# Reshaping a nanobody against DecR

A tryptophan stands out on a strand of DecR, a bacterial DNA-binding transcriptional activator. That strand, a neighbouring helix and nearby loops form the site for the nanobody followed here. All structures and changes in binding come from a computational model that judges predicted interfaces; none is measured.

Target sequence: MAKHDAASEPLDKFDRAILDLVQRDNTTPLRLMAEQVNLSTAAVQRRIKRMEERGVITGNVAIVDPTAVGRPITIIVEVMAERTSIEALEAMKAHFAVPEVQQCYYVTGEVDFVLVLTVASMQEYQALARRLFAENANVTWFKTIVALDRVKVGLDVPSMPGH

Starting nanobody: EVQLVESGGGVVQPGGSLRLSCAASGFTHPIHIMYWYRQAAGIERELIASIDNGGSIDYVDSVKGRFTISRDNSENTMYLQMNSLRAEDTGLYYCTALALLRETAFILEGRKYWGQGTLVTVSS

Folding the sequences together gives this model.
Amino acid sequence: MAKHDAASEPLDKFDRAILDLVQRDNTTPLRLMAEQVNLSTAAVQRRIKRMEERGVITGNVAIVDPTAVGRPITIIVEVMAERTSIEALEAMKAHFAVPEVQQCYYVTGEVDFVLVLTVASMQEYQALARRLFAENANVTWFKTIVALDRVKVGLDVPSMPGH
Amino acid sequence: EVQLVESGGGVVQPGGSLRLSCAASGFTHPIHIMYWYRQAAGIERELIASIDNGGSIDYVDSVKGRFTISRDNSENTMYLQMNSLRAEDTGLYYCTALALLRETAFILEGRKYWGQGTLVTVSS
Repeated sequence: MAKHDAASEPLDKFDRAILDLVQRDNTTPLRLMAEQVNLSTAAVQRRIKRMEERGVITGNVAIVDPTAVGRPITIIVEVMAERTSIEALEAMKAHFAVPEVQQCYYVTGEVDFVLVLTVASMQEYQALARRLFAENANVTWFKTIVALDRVKVGLDVPSMPGH
Repeated sequence: EVQLVESGGGVVQPGGSLRLSCAASGFTHPIHIMYWYRQAAGIERELIASIDNGGSIDYVDSVKGRFTISRDNSENTMYLQMNSLRAEDTGLYYCTALALLRETAFILEGRKYWGQGTLVTVSS
């Protein structure tokens, strides 16, 4: 990741306050952010730009309700792999990188991967599970867990102590 | 108890043929896909062929045109006809099966099982 340099200066309290504001509402005007964090608008803008260039802010995207776009079913899948060499795991990671997979984690514990999918129907999921898991020669076991409710789903990261 | 038992391995000259069999028994869940893997000395297992319960078949390129996989669902038996055998086909051949642990219209939970392997030696 060319934008994230480990030798860069640490985030200060102003950077962290700005990150809290933009994570809540990225449409907050610069003037209002500057007022709240006690900096000039130019200083806030420079800090945001620097954090984007350094890879602290990795993206600016809308958050979409999956139900509103016809994908009401959230599914968690636990997967065990047969071969765990670096090459075999990288192939599995690439194979799982499809649009329906919202998140994919290589994990510790009894299983090797945990996936989170959003799908329009169980019929769509059946086709995905066949391709991603049943027909995957490196999968020894998988288990489907259908979410009954999306109780809390988000990507925001606490940047201040005490959150 | 679940068992996969391979048979039909042996010693054959280059250009020869062998027919491997894999008998599945003790499964209380439907077998969705069966596979053949091979393992040469000092090398990781290689998937070489697969067949699902609907008859869909895949082969790795190195065996296409020489090997034929087939399946008898009524007896839970899979076969591998190996023709035009080469020295590089030498190895331990494993049968595997993916069973669906939930008997529903949906693929929800599956587990892969392995046989003990049968040895194929191709030598001049």

Residues are numbered sequentially along each chain, not by an antibody scheme. At the start, the nanobody's CDR3 loop runs beside the target strand, with L108, G110 and K112 making backbone hydrogen bonds to DecR's T144, F142 and T140. Every replacement is made in the best nanobody so far, called the working design.

## Round 1: R111Q

What happens when R111Q removes a positive charge from CDR3?

Result: Predicted affinity is about the same. Glutamine rests against the target's W141, as arginine does, and adds a hydrogen bond to the backbone of target T140 without evident benefit. The starting nanobody remains the working design.

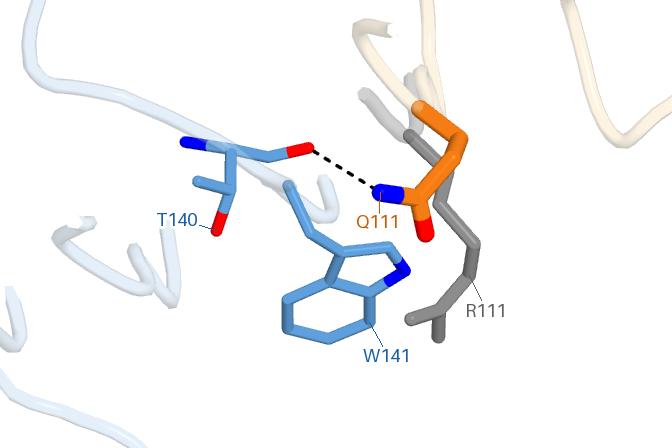
R111Q beside target T140 and W141, with the old side chain gray, the new one orange and target residues blue. The close-ups each come from a single predicted structure, whose polar contacts are dashed; only those that persist from model to model count as bonds in the text.

## Round 2: A105T

How does A105T, a somewhat larger and more polar side chain in CDR3, fare?

Result: It ranks about level and is not kept. Alanine only grazes the target's Q126, and threonine finds no lasting partner, so there seems little to gain or lose.

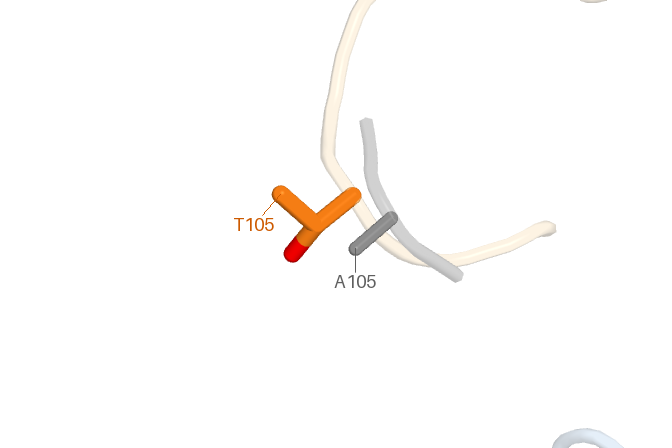
A105T, with no target residue near enough to be drawn.

## Round 3: L98I/I107D

What follows when L98I/I107D reshapes one hydrophobic CDR3 residue and makes another acidic?

Result: The variant ranks far lower and is dropped. In the working design, L98 lies against target A134, and I107 against target Q126, R130 and F142. The variant cannot be placed reliably. Burying a charge at 107 could be costly, but either replacement may be responsible.

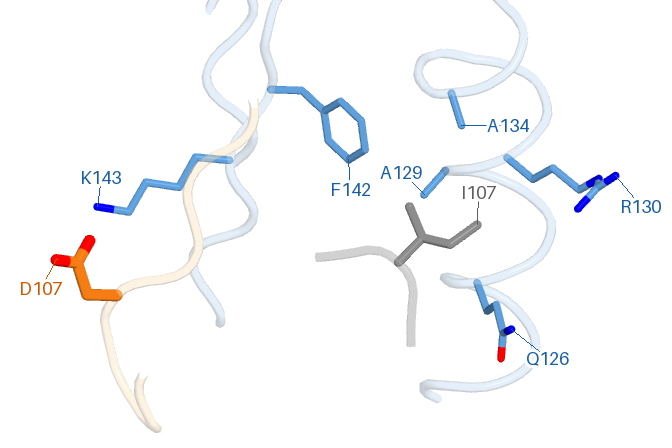
I107D laid onto the earlier design's pose, near target Q126, R130, F142 and K143.

## Round 4: G110F

What does G110F do by putting an aromatic ring on a CDR3 position that has no side chain?

Result: The nanobody is predicted to bind more tightly. Phenylalanine keeps the backbone hydrogen bond to target F142 and also packs against that residue, plausibly burying more hydrophobic surface.

Elsewhere, binder F106 leaves target M122, gaining a backbone bond to target V146 and contact with L148, while binder I107 meets target K143. Binder Y35 loses its hydrogen bond to target A134, and binder D52 its salt bridge to target R130. G110F enters the working design.

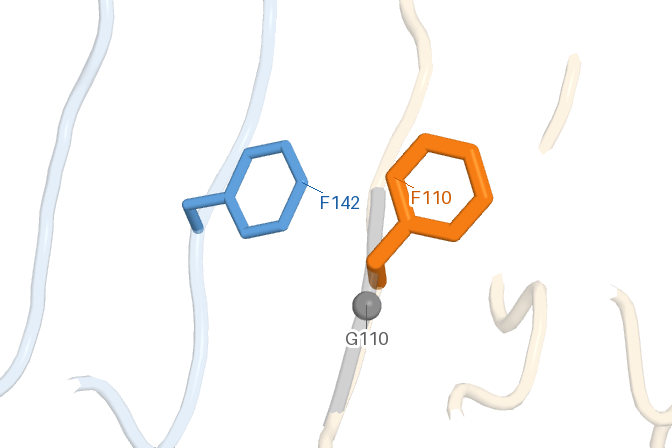
G110F next to target F142.

## Round 5: F110M

How does the flexible chain of F110M compare with the ring?

Result: Predicted affinity is lower, so F110 stays. Methionine retains both the backbone bond and the packing with target F142, so the contacts alone do not explain the drop. A flat, rigid ring may fit this aromatic partner better.

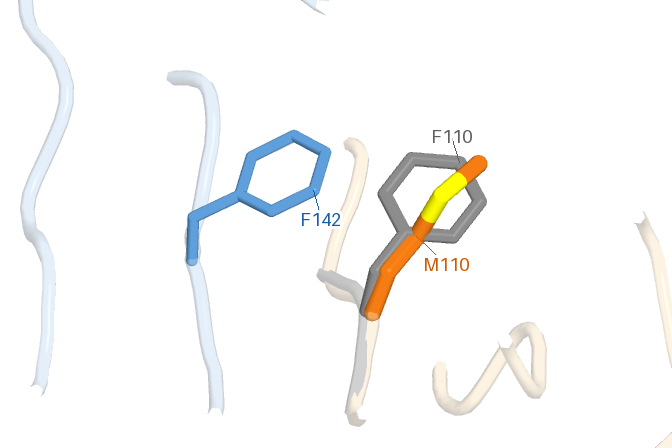
F110M next to target F142.

## Round 6: L98Y

What comes of L98Y, a tyrosine near the base of CDR3?

Result: The design ranks far lower, and L98 is retained. Leucine lightly brushes target A134 and F142, whereas the tyrosine variant has no dependable modelled position. Its larger side chain may not fit between helix and strand.

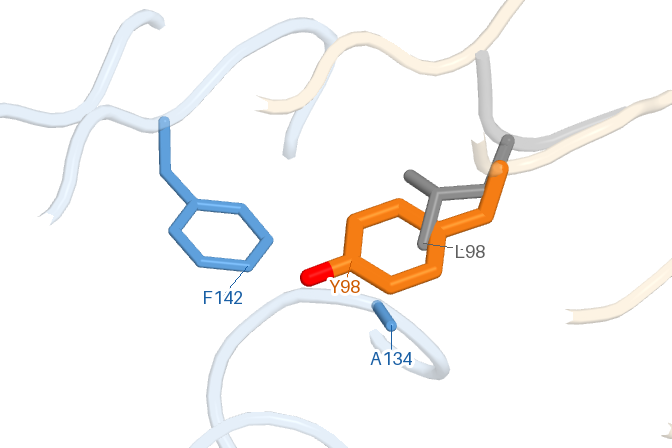
L98Y with target A134 and F142.

## Round 7: F110L/R111H

What if F110L/R111H changes two CDR3 neighbours together?

Result: Predicted binding is much weaker, and neither is kept. The pair removes the ring that meets target F142 and the arginine lying on target W141. The new complex is too uncertain to show what replaces those contacts, and the two effects cannot be separated.

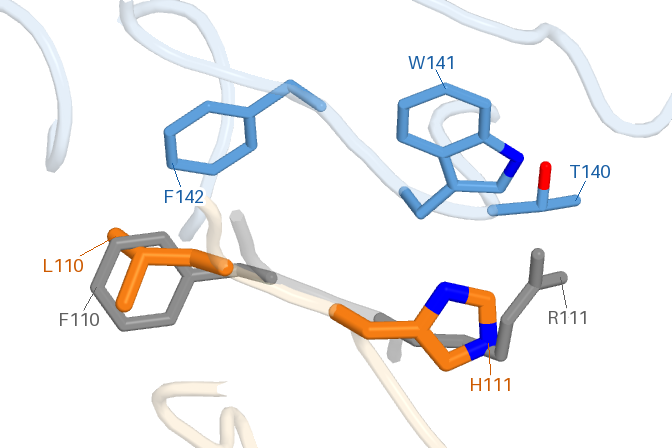
F110L/R111H along target T140, W141 and F142.

## Round 8: L108S

What is the effect of L108S, which trades a CDR3 leucine for a small polar residue?

Result: Predicted affinity is higher. Serine preserves the backbone pairing with target T144 and adds a side-chain hydrogen bond to it, a likely source of the gain. Binder L98 also settles against target A134, while binder R102 comes near the like charge of target K143. L108S is carried forward.

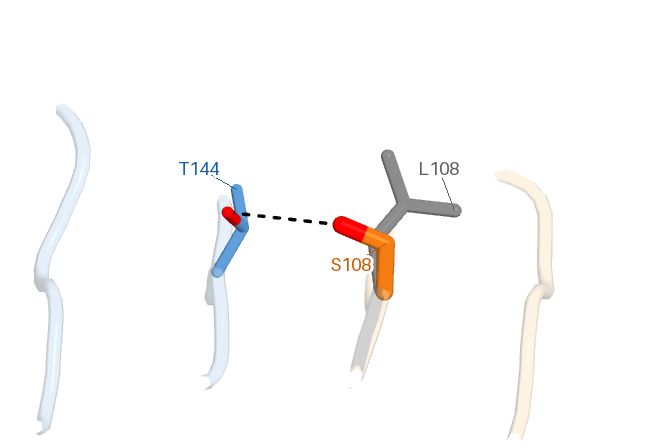
L108S opposite target T144.

## Round 9: I107V/S108V

How does CDR3 respond to the adjacent valines of I107V/S108V?

Result: The variant is predicted to bind more weakly and is set aside. V107 contacts target K143 as isoleucine does. V108 keeps the backbone bond to target T144 but has no hydroxyl for the side-chain bond, which may explain the loss.

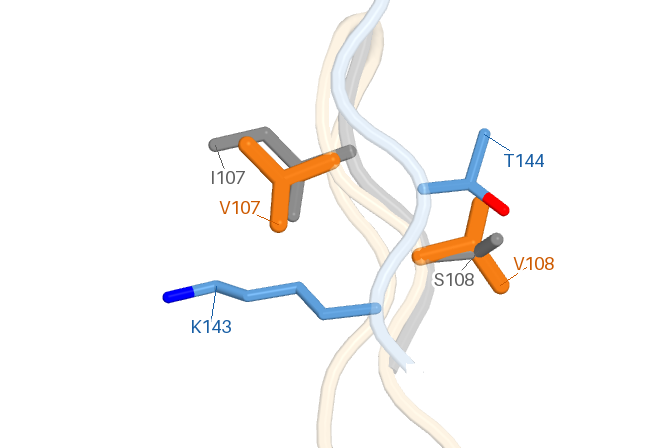
I107V/S108V beside target K143 and T144.

## Round 10: P30E/R111P

What happens when P30E/R111P takes a proline out of CDR1 and puts one into CDR3?

Result: The pair ranks far lower and is discarded. Beforehand, P30 has no stable target contact and R111 just skims target T140 and W141; afterwards, no trustworthy arrangement emerges. Proline may distort the paired backbone, though its effect is not isolated.

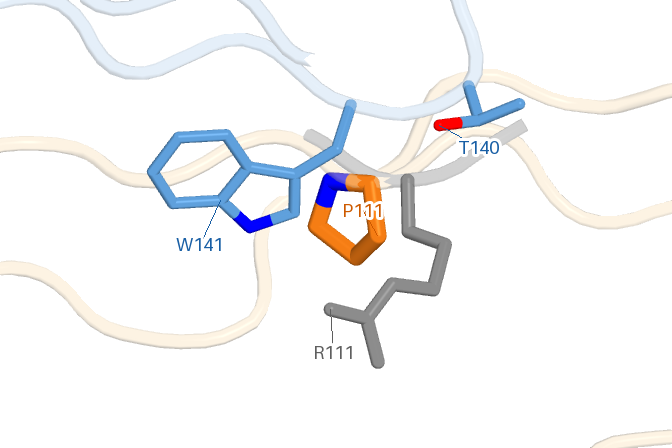
R111P near target T140 and W141.

## Round 11: F110Y

Does adding a hydroxyl to the ring with F110Y matter?

Result: Predicted affinity is essentially unchanged, and F110 stays. Tyrosine makes the same backbone bond and packing with target F142, suggesting that the aromatic ring is what counts.

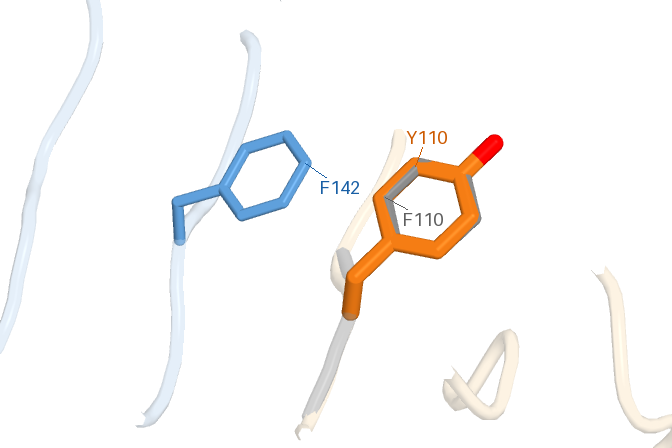
F110Y next to target F142.

## Round 12: A105P/R111F

Where does A105P/R111F, a proline and a phenylalanine in CDR3, leave the design?

Result: It ranks higher, and both replacements join the working design. F111 packs against target W141, which arginine by now touches only lightly. P105, like alanine, has no persistent target contact but could stiffen the loop. Aromatic packing is a plausible cause, although neither replacement is tested alone.

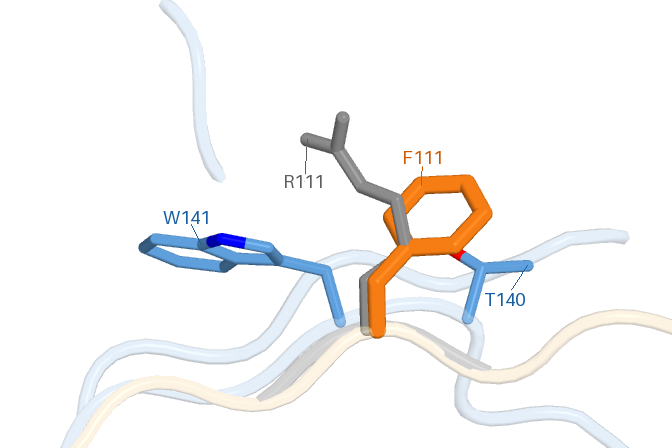
R111F beside target T140 and W141.

## Round 13: S108W/E109Y

What do two more aromatic CDR3 residues, S108W/E109Y, bring?

Result: Predicted affinity is far lower, so the working design stands. W108 keeps its backbone bond and packs against target M122 and T144, but gives up serine's side-chain bond. Y109 still lies against target W141 and K143, with its hydrogen bond moving from the former to the latter. Losing serine's hydroxyl, or glutamate's charge beside that lysine, could outweigh the added packing.

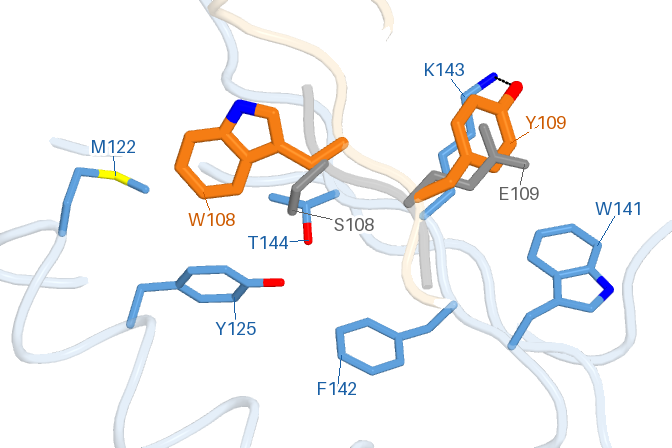
S108W/E109Y among target M122, W141, K143 and T144.

## Round 14: S108H

How does a polar ring, S108H, compare with serine?

Result: The nanobody is predicted to bind much more weakly, and S108 remains. Histidine holds only the backbone bond to target T144. Binder F106 loses its packing with target V146, and the salt bridge from binder D52 to target R130, present again in the working design, disappears. The bulkier residue may shift the wider interface.

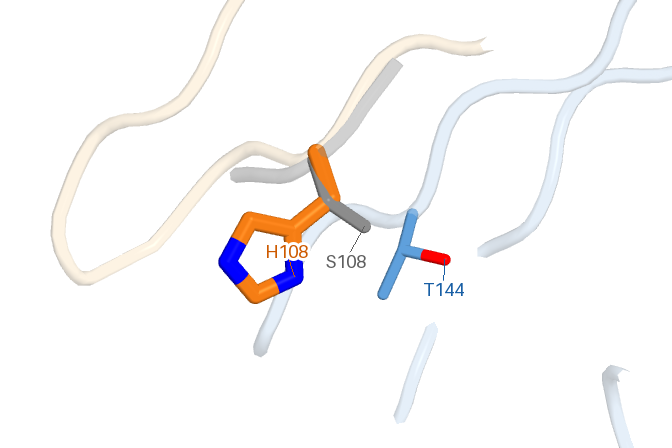
S108H opposite target T144.

## Round 15: I107V

What does I107V do by itself?

Result: The ranking hardly moves, and I107 is kept. Both side chains lie against target K143. This points to S108V as the likelier cause of the loss in round 9, although the working design has since changed.

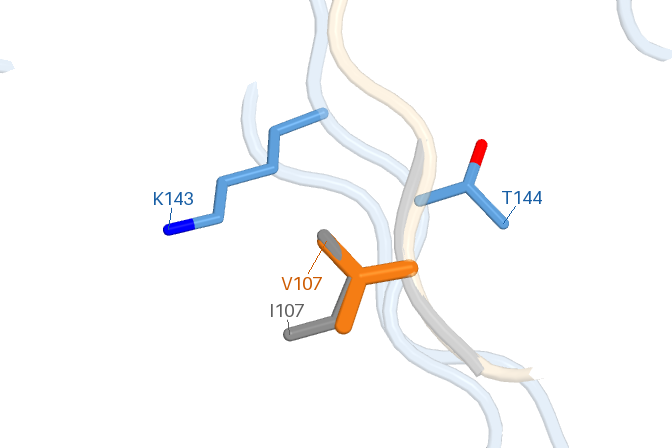
I107V with target K143 and T144.

## Round 16: S108R

What about S108R, a long, positively charged side chain?

Result: Predicted affinity is lower, and serine stays. Backbone pairing with target T144 survives, but the side-chain bond is lost, as is the packing of binder F106 against target V146. Polarity alone appears insufficient here.

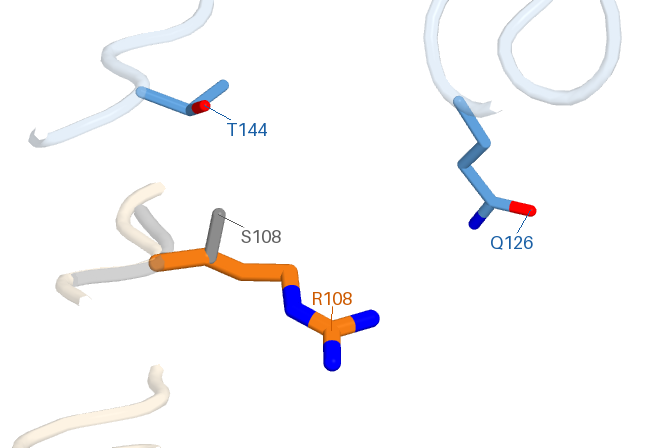
S108R near target Q126 and T144.

## Round 17: L98G/L101W

What follows when L98G/L101W shrinks one CDR3 leucine and enlarges another?

Result: The variant ranks far lower and is not adopted. Glycine forfeits leucine's packing with target A134 and F142, and W101 makes no steady contact where leucine grazes target W141. Binder F106 loses its hold on target V146 and L148, binder F110 reaches target A134, and binder D58 approaches the like-charged target E135. A gap at 98 may drive this rearrangement, but W101 could contribute.

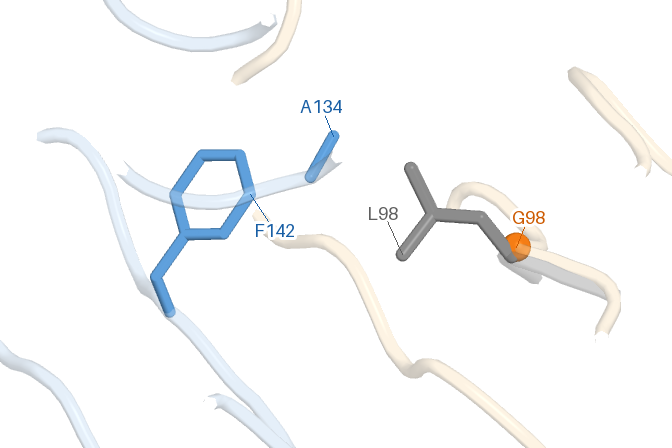
L98G with target A134 and F142.

## The final design: A105P/L108S/G110F/R111F

The best design overall comes from round 12. It ranks far higher than the start, and its interface is predicted with confidence.

Final sequence: EVQLVESGGGVVQPGGSLRLSCAASGFTHPIHIMYWYRQAAGIERELIASIDNGGSIDYVDSVKGRFTISRDNSENTMYLQMNSLRAEDTGLYYCTALALLRETPFISEFFKYWGQGTLVTVSS

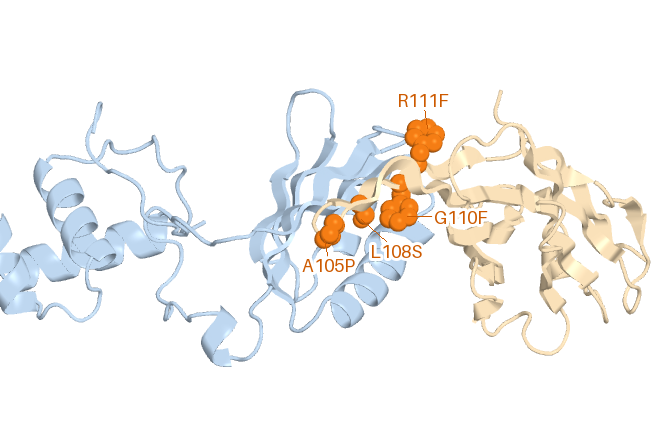
The whole final complex, with DecR pale blue, the nanobody pale orange and the side chains of A105P/L108S/G110F/R111F as orange spheres.

## What does DecR want from a binder?

The predictions favor a CDR3 that pairs with the target strand, with backbone bonds from binder positions 106, 108, 110 and 112 to target V146, T144, F142 and T140. Along it, they favor a small hydroxyl-bearing serine at 108 and an aromatic ring, phenylalanine or tyrosine, at 110. Phenylalanine at 111 appears to suit target W141, though it is tested only with P105. Isoleucine or valine serves at 107, and glutamate at 109 sits against target W141 and K143.

Beside the strand, binder L98 supplies a medium-sized hydrophobic contact with target A134 and F142. Binder E44 and R45 form salt bridges with target R83 and E82, and binder D52 and D58 with target R130, though no round replaces them.

The predictions disfavor bulky or nonpolar residues at 108, glycine or methionine at 110, and tyrosine at 98. Glycine at 98, aspartate at 107 and proline at 111 also call for caution, on the weaker evidence of paired replacements.